Side-chain substitutions in a nanobody against a radical SAM protein

The target is a radical SAM protein from Tepidibacillus: MKQVVKFVYDFRLGINIPQFDKDWEEYSTLEQSYIIDRWEQERAKIPDRIKLVEKEIMEKQELMFEMSFEEYCKVHEEIVDKASVINELNIWFRTQGEVTE

The starting nanobody, numbered sequentially along its chain, is: QVQLQESGGGLVQPGGSLRLSCAASGRTSGILSASWFRQAPGKEREFVAVAFWEGGLTFYADSVQGRFTVSRDDAKNTVYLQMNSLKPEDTAVYYCAIAQRQSDSRVRGYWGQGTQVTVSS

The structures described here, and every statement about binding, come from computation rather than measurement.

The first design carries V107->A in CDR3, where valine rests against target F69 and Y72 and forms a backbone hydrogen bond with target M67. Predicted affinity is lower, and no reliable binding arrangement emerges. Alanine is probably too small to fill the space beside the aromatic rings.

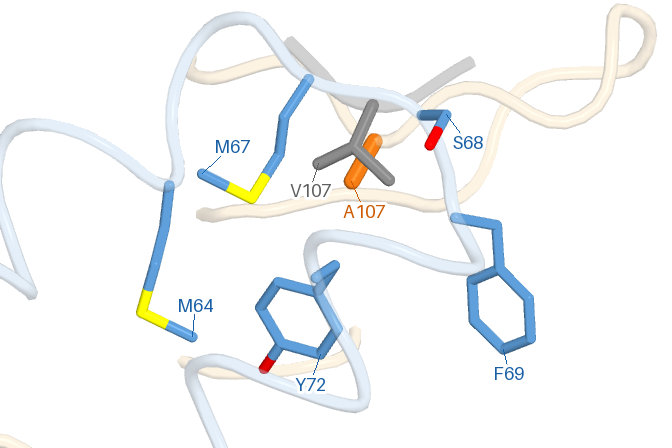
V107->A beside target M67, F69 and Y72, with the old side chain in gray, the new one in orange and target residues in blue. Each close-up shows one of several predicted models, with close polar atoms joined by dashes; a bond that most other predictions lack is treated as absent in the text.

In CDR2, F52->L replaces a ring that lies against target H76 and I79. The design has lower predicted affinity than the starting nanobody and cannot be placed with confidence. Leucine remains hydrophobic, so this stretch of helix may need the broader, flatter surface of phenylalanine.

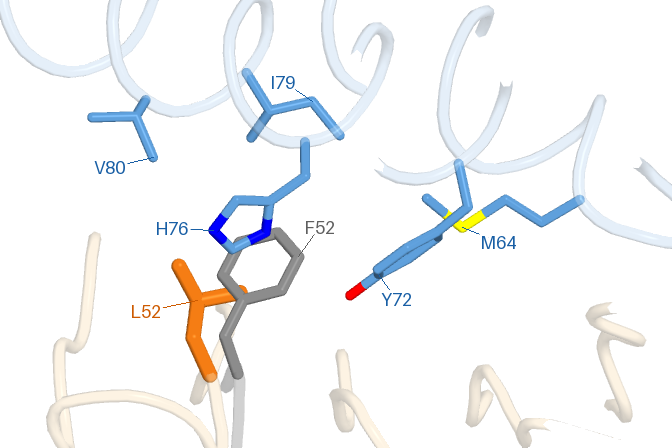
F52->L near target M64, H76 and I79.

The substitution R101->Y changes a CDR3 arginine that touches target F69. Predicted affinity is higher, and this becomes the best design so far. Tyrosine also meets F69, but the nanobody shifts: its F37 leaves target M58 and Q61, and its E44 loses a salt bridge to target K55. Contact between aromatic rings may help, although the shift makes the cause hard to locate.

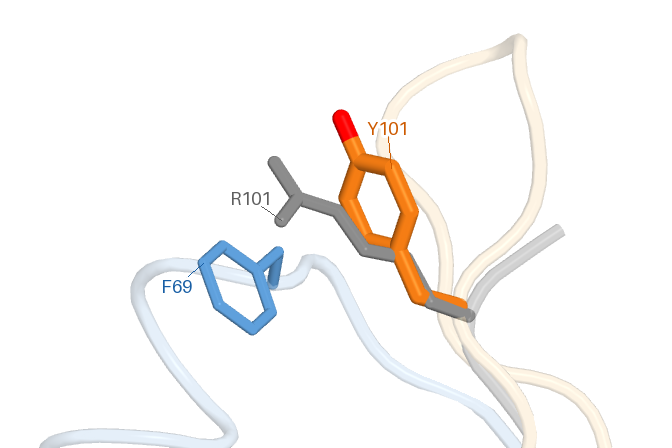
R101->Y beside target F69.

With Y101 retained, S105->F alters a CDR3 serine whose backbone hydrogen-bonds to that of target F69. The result is a far lower predicted affinity, with no dependable model of the complex. A bulky hydrophobic side chain may disturb the loop shape that brings the backbones together.

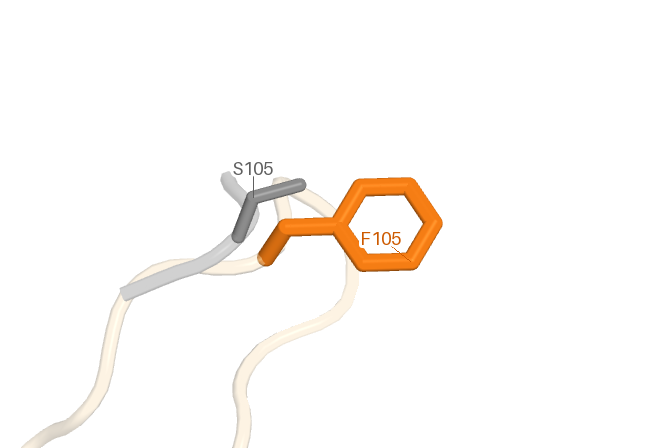
S105->F, with the variant superimposed on the earlier design and no target residue near enough to show.

The next design makes S33->F in CDR1, where serine only grazes target Y72 in the best design so far. Predicted affinity is higher, and the substitution is carried forward. The new ring reaches target Q61, M64, F65 and Y72, probably filling a largely hydrophobic hollow that serine leaves empty.

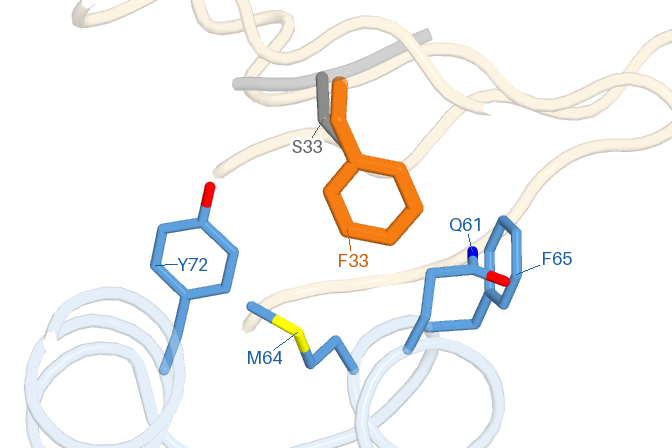
S33->F among target Q61, M64, F65 and Y72.

Y101->R and S105->D are then made together, at positions that meet target F69 through side-chain contact and a backbone hydrogen bond, respectively. With higher predicted affinity, this becomes the best design so far. Both interactions persist, while binder R106 gains contact with target S68 and binder W111 with target F65. CDR3 may be better seated, but neither substitution can be credited alone.

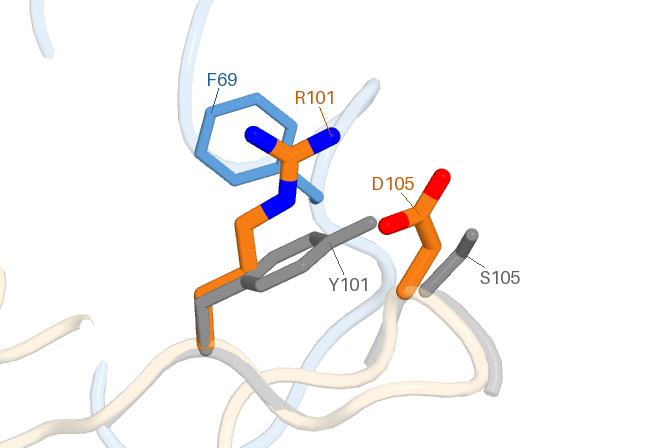
Y101->R and S105->D beside target F69.

F59->H changes a CDR2 ring that contacts target E54, I57 and I86. Predicted affinity is far lower. Histidine touches target I57 and A83 instead, and binder L57 loses its contact with that alanine. A smaller, more polar ring seems a poor match for the target's isoleucines.

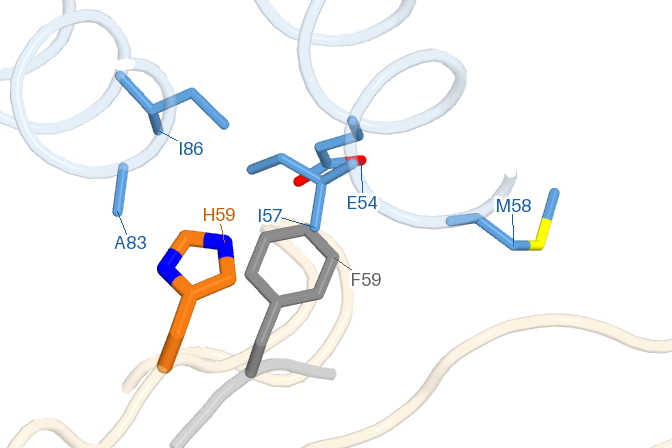
F59->H near target E54, I57, A83 and I86.

Returning to CDR3, V107->F replaces the valine that sits against target F69 and Y72 and bonds to the backbone of target M67. This gives much lower predicted affinity and no trustworthy placement. The site probably has too little room for a ring, just as alanine appears to underfill it.

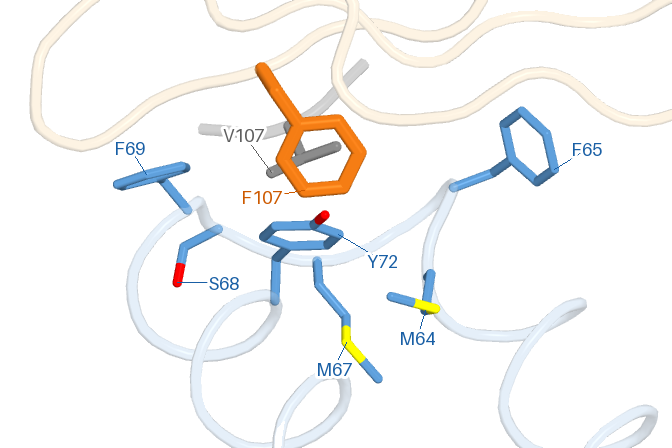
V107->F among target M67, F69 and Y72.

In CDR1, L32->M exchanges a leucine that also leans on target F69 and Y72. Predicted affinity is far lower. Methionine keeps both partners, but binder R106 loses target M67 and S68, and binder F59 loses target E54. The local contacts do not explain the drop, though leucine's branched shape may help position the surrounding loops.

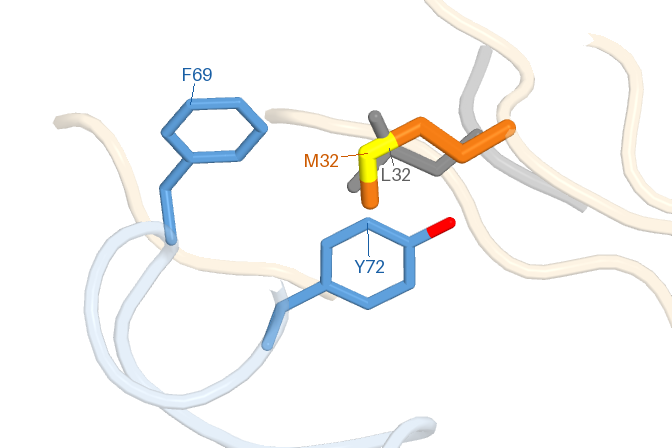
L32->M beside target F69 and Y72.

Another design combines F33->L with R106->K; the phenylalanine contacts target M64, F65 and Y72, and the arginine lies along target M67 and S68. Predicted affinity is essentially unchanged, and neither substitution is kept. Leucine retains target M64 and Y72, while lysine only brushes the target loop. The nanobody shifts, its F37 trading target F65 for M58 and Q61 and its E44 regaining the salt bridge to target K55. These gains may offset the losses.

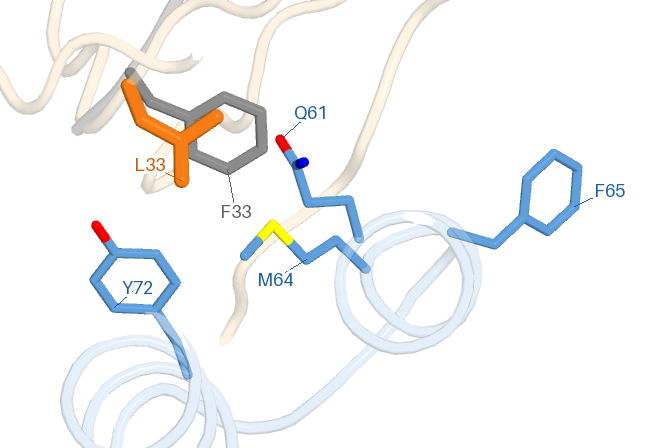
F33->L among target Q61, M64, F65 and Y72.

R106->S shortens the same arginine, which in the best design so far still contacts target M67 and S68. Predicted affinity is much lower. Serine scarcely reaches target M67, S68 and F69, suggesting that a long side chain, perhaps also a positive one, is needed along this loop.

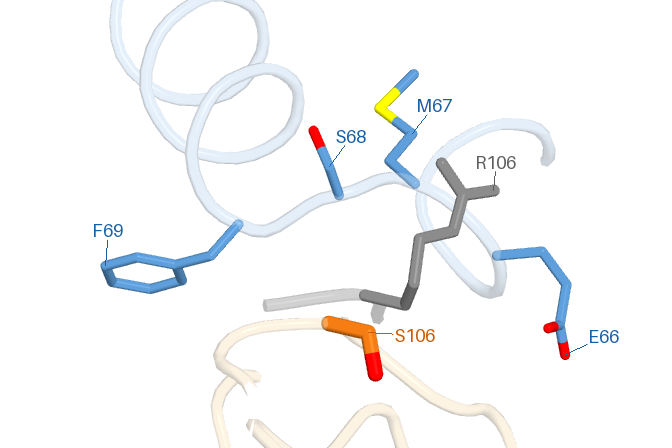
R106->S near target E66, M67, S68 and F69.

L32->W is paired with V50->Y, changing the leucine against target F69 and Y72 and a CDR2 valine against target Q61. The pair yields far lower predicted affinity, and the position of the nanobody becomes uncertain. Either larger side chain could crowd the interface, and their effects cannot be separated.

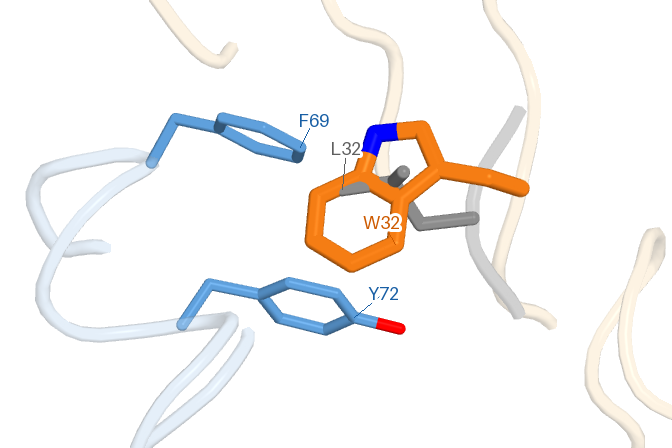
L32->W beside target F69 and Y72, with the variant superimposed on the earlier design.

R106->K and V107->A alter neighbors that together contact target M67, S68, F69 and Y72. Predicted affinity is far lower, with no reliable arrangement to inspect. Alanine is the likelier cause, since it is unfavorable on its own in the starting nanobody, but lysine may contribute.

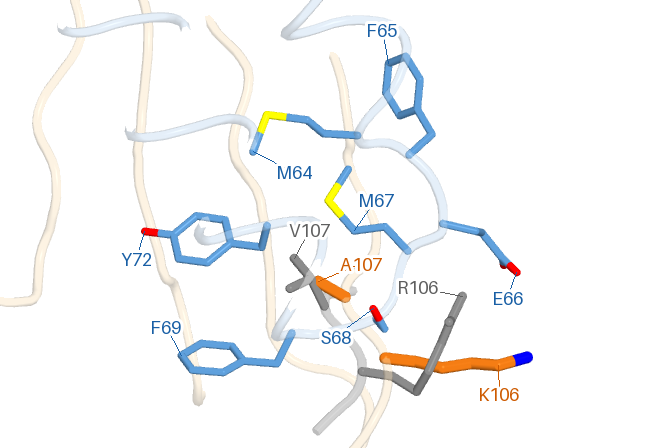
R106->K and V107->A near target M67, S68, F69 and Y72.

V107->Y puts tyrosine in place of the valine beside target M67, F69 and Y72. Much lower predicted affinity follows, and the complex cannot be modelled confidently. As with phenylalanine, the ring may hold the chains too far apart for their backbones to bond.

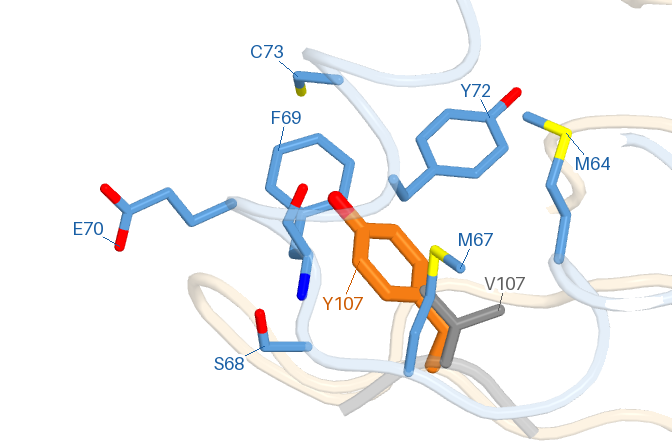
V107->Y near target M67, F69, Y72 and C73, with the variant superimposed on the earlier design.

A further CDR3 design joins A99->G, at an alanine touching target F65, with V107->F, at the valine against target F69 and Y72. Predicted affinity is far lower, and no clear binding mode is found. V107->F does the same alone, so little can be inferred about glycine.

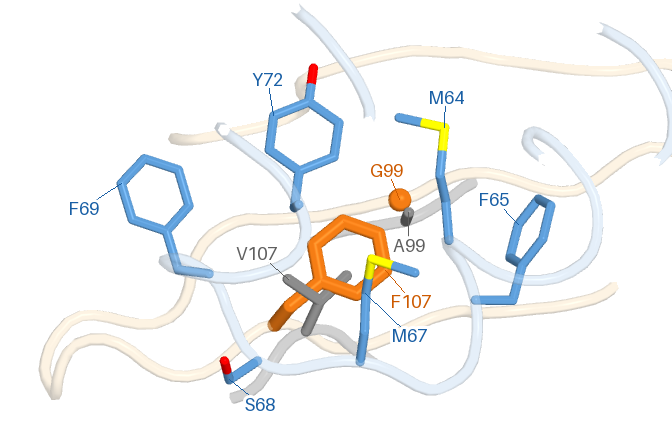
A99->G and V107->F near target F65, M67, F69 and Y72.

A99->M lengthens the alanine that touches target F65. The design has much lower predicted affinity. Methionine meets target M64 instead and the nanobody moves, gaining framework contacts with target I57, M58 and Q61 while binder F33 and F37 both lose target F65. The longer side chain probably displaces the nanobody from its fit around that ring.

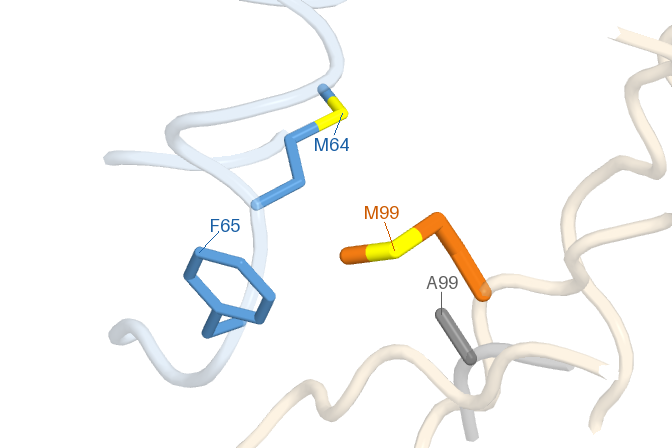
A99->M beside target M64 and F65.

At the adjacent position, I98->M replaces an isoleucine in only marginal contact with target F65. Predicted affinity stays about the same, and isoleucine is retained. Methionine is equally peripheral, which may explain the tolerance, although binder W111 loses its contact with target F65.

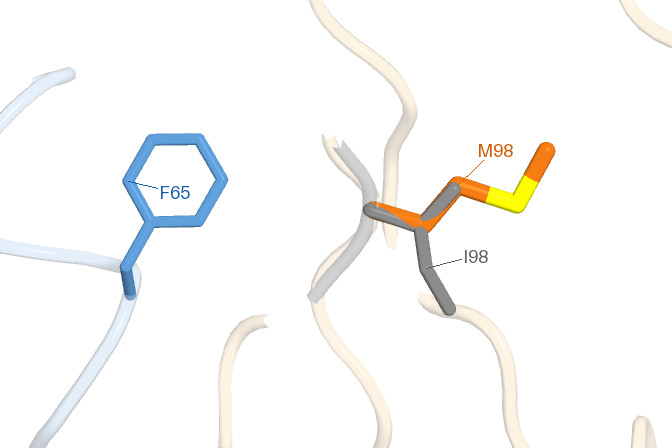
I98->M beside target F65.

F59->G and G109->Q change the ring against target E54, I57 and I86 and a CDR3 glycine whose backbone bonds to that of target F65. Predicted affinity is far lower, without a credible placement. Lost hydrophobic contact, a disturbed backbone at the glycine, or both could be responsible.

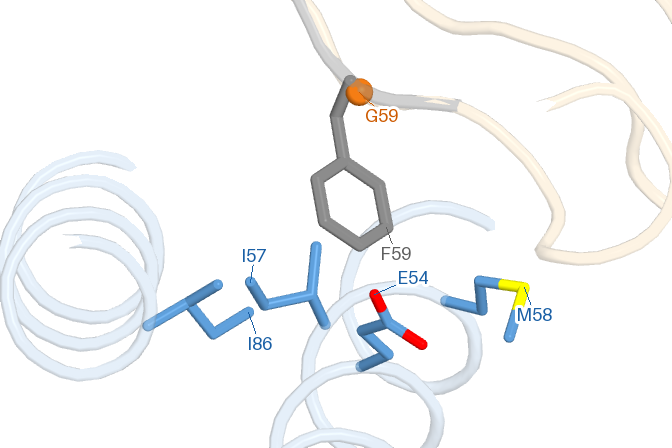
F59->G near target E54, I57, M58 and I86, with the variant superimposed on the earlier design.

F59->L is combined with A99->I, replacing the ring on target E54, I57 and I86 and the alanine on target F65. Here predicted affinity is lower. Leucine contacts target A83 instead and isoleucine keeps target F65, but binder F33 loses that ring and binder R106 loses target S68. Reduced coverage at position 59 and crowding at position 99 are both plausible.

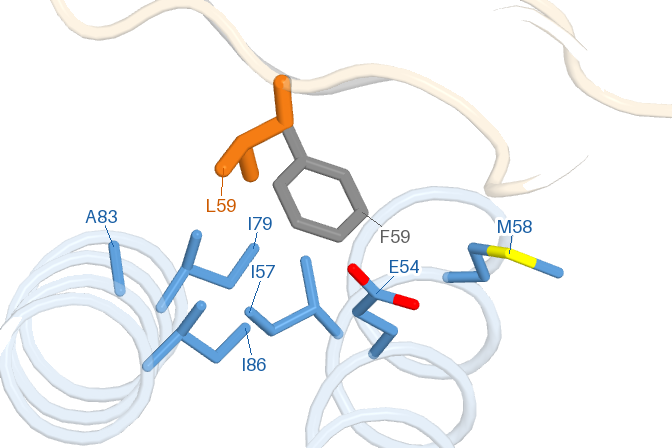
F59->L near target E54, I57, A83 and I86.

The best design overall is the one reached with Y101->R and S105->D, and it differs from the start only by S33->F and S105->D. Its predicted affinity is far higher than that of the starting nanobody, and its interface is modelled with moderate confidence.

Its sequence is: QVQLQESGGGLVQPGGSLRLSCAASGRTSGILFASWFRQAPGKEREFVAVAFWEGGLTFYADSVQGRFTVSRDDAKNTVYLQMNSLKPEDTAVYYCAIAQRQSDDRVRGYWGQGTQVTVSS

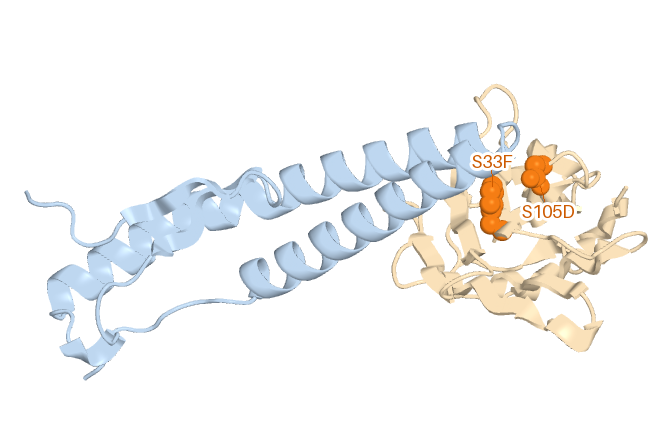
The final complex, with the target in pale blue, the nanobody in pale orange and binder F33 and D105 as orange spheres.

The predictions favor a binder that fits closely around target M64, F65, F69 and Y72. That means leucine at binder position 32, a large hydrophobic residue such as phenylalanine at 33, a small alanine at 99 and valine at 107, where both smaller and aromatic replacements lower predicted affinity. Binder positions 105, 107 and 109 hydrogen-bond to the target backbone, and the favored loop has a small polar or acidic residue at 105 and a long basic one at 106. Position 101 accommodates arginine or tyrosine.

Along the target helices, the predictions favor phenylalanine at binder position 52, against target H76 and I79, and at 59, against target I57 and I86. They argue against shrinking these rings, making position 59 polar, cutting back the side chain at 106, or adding bulk at 99, 105 or 107.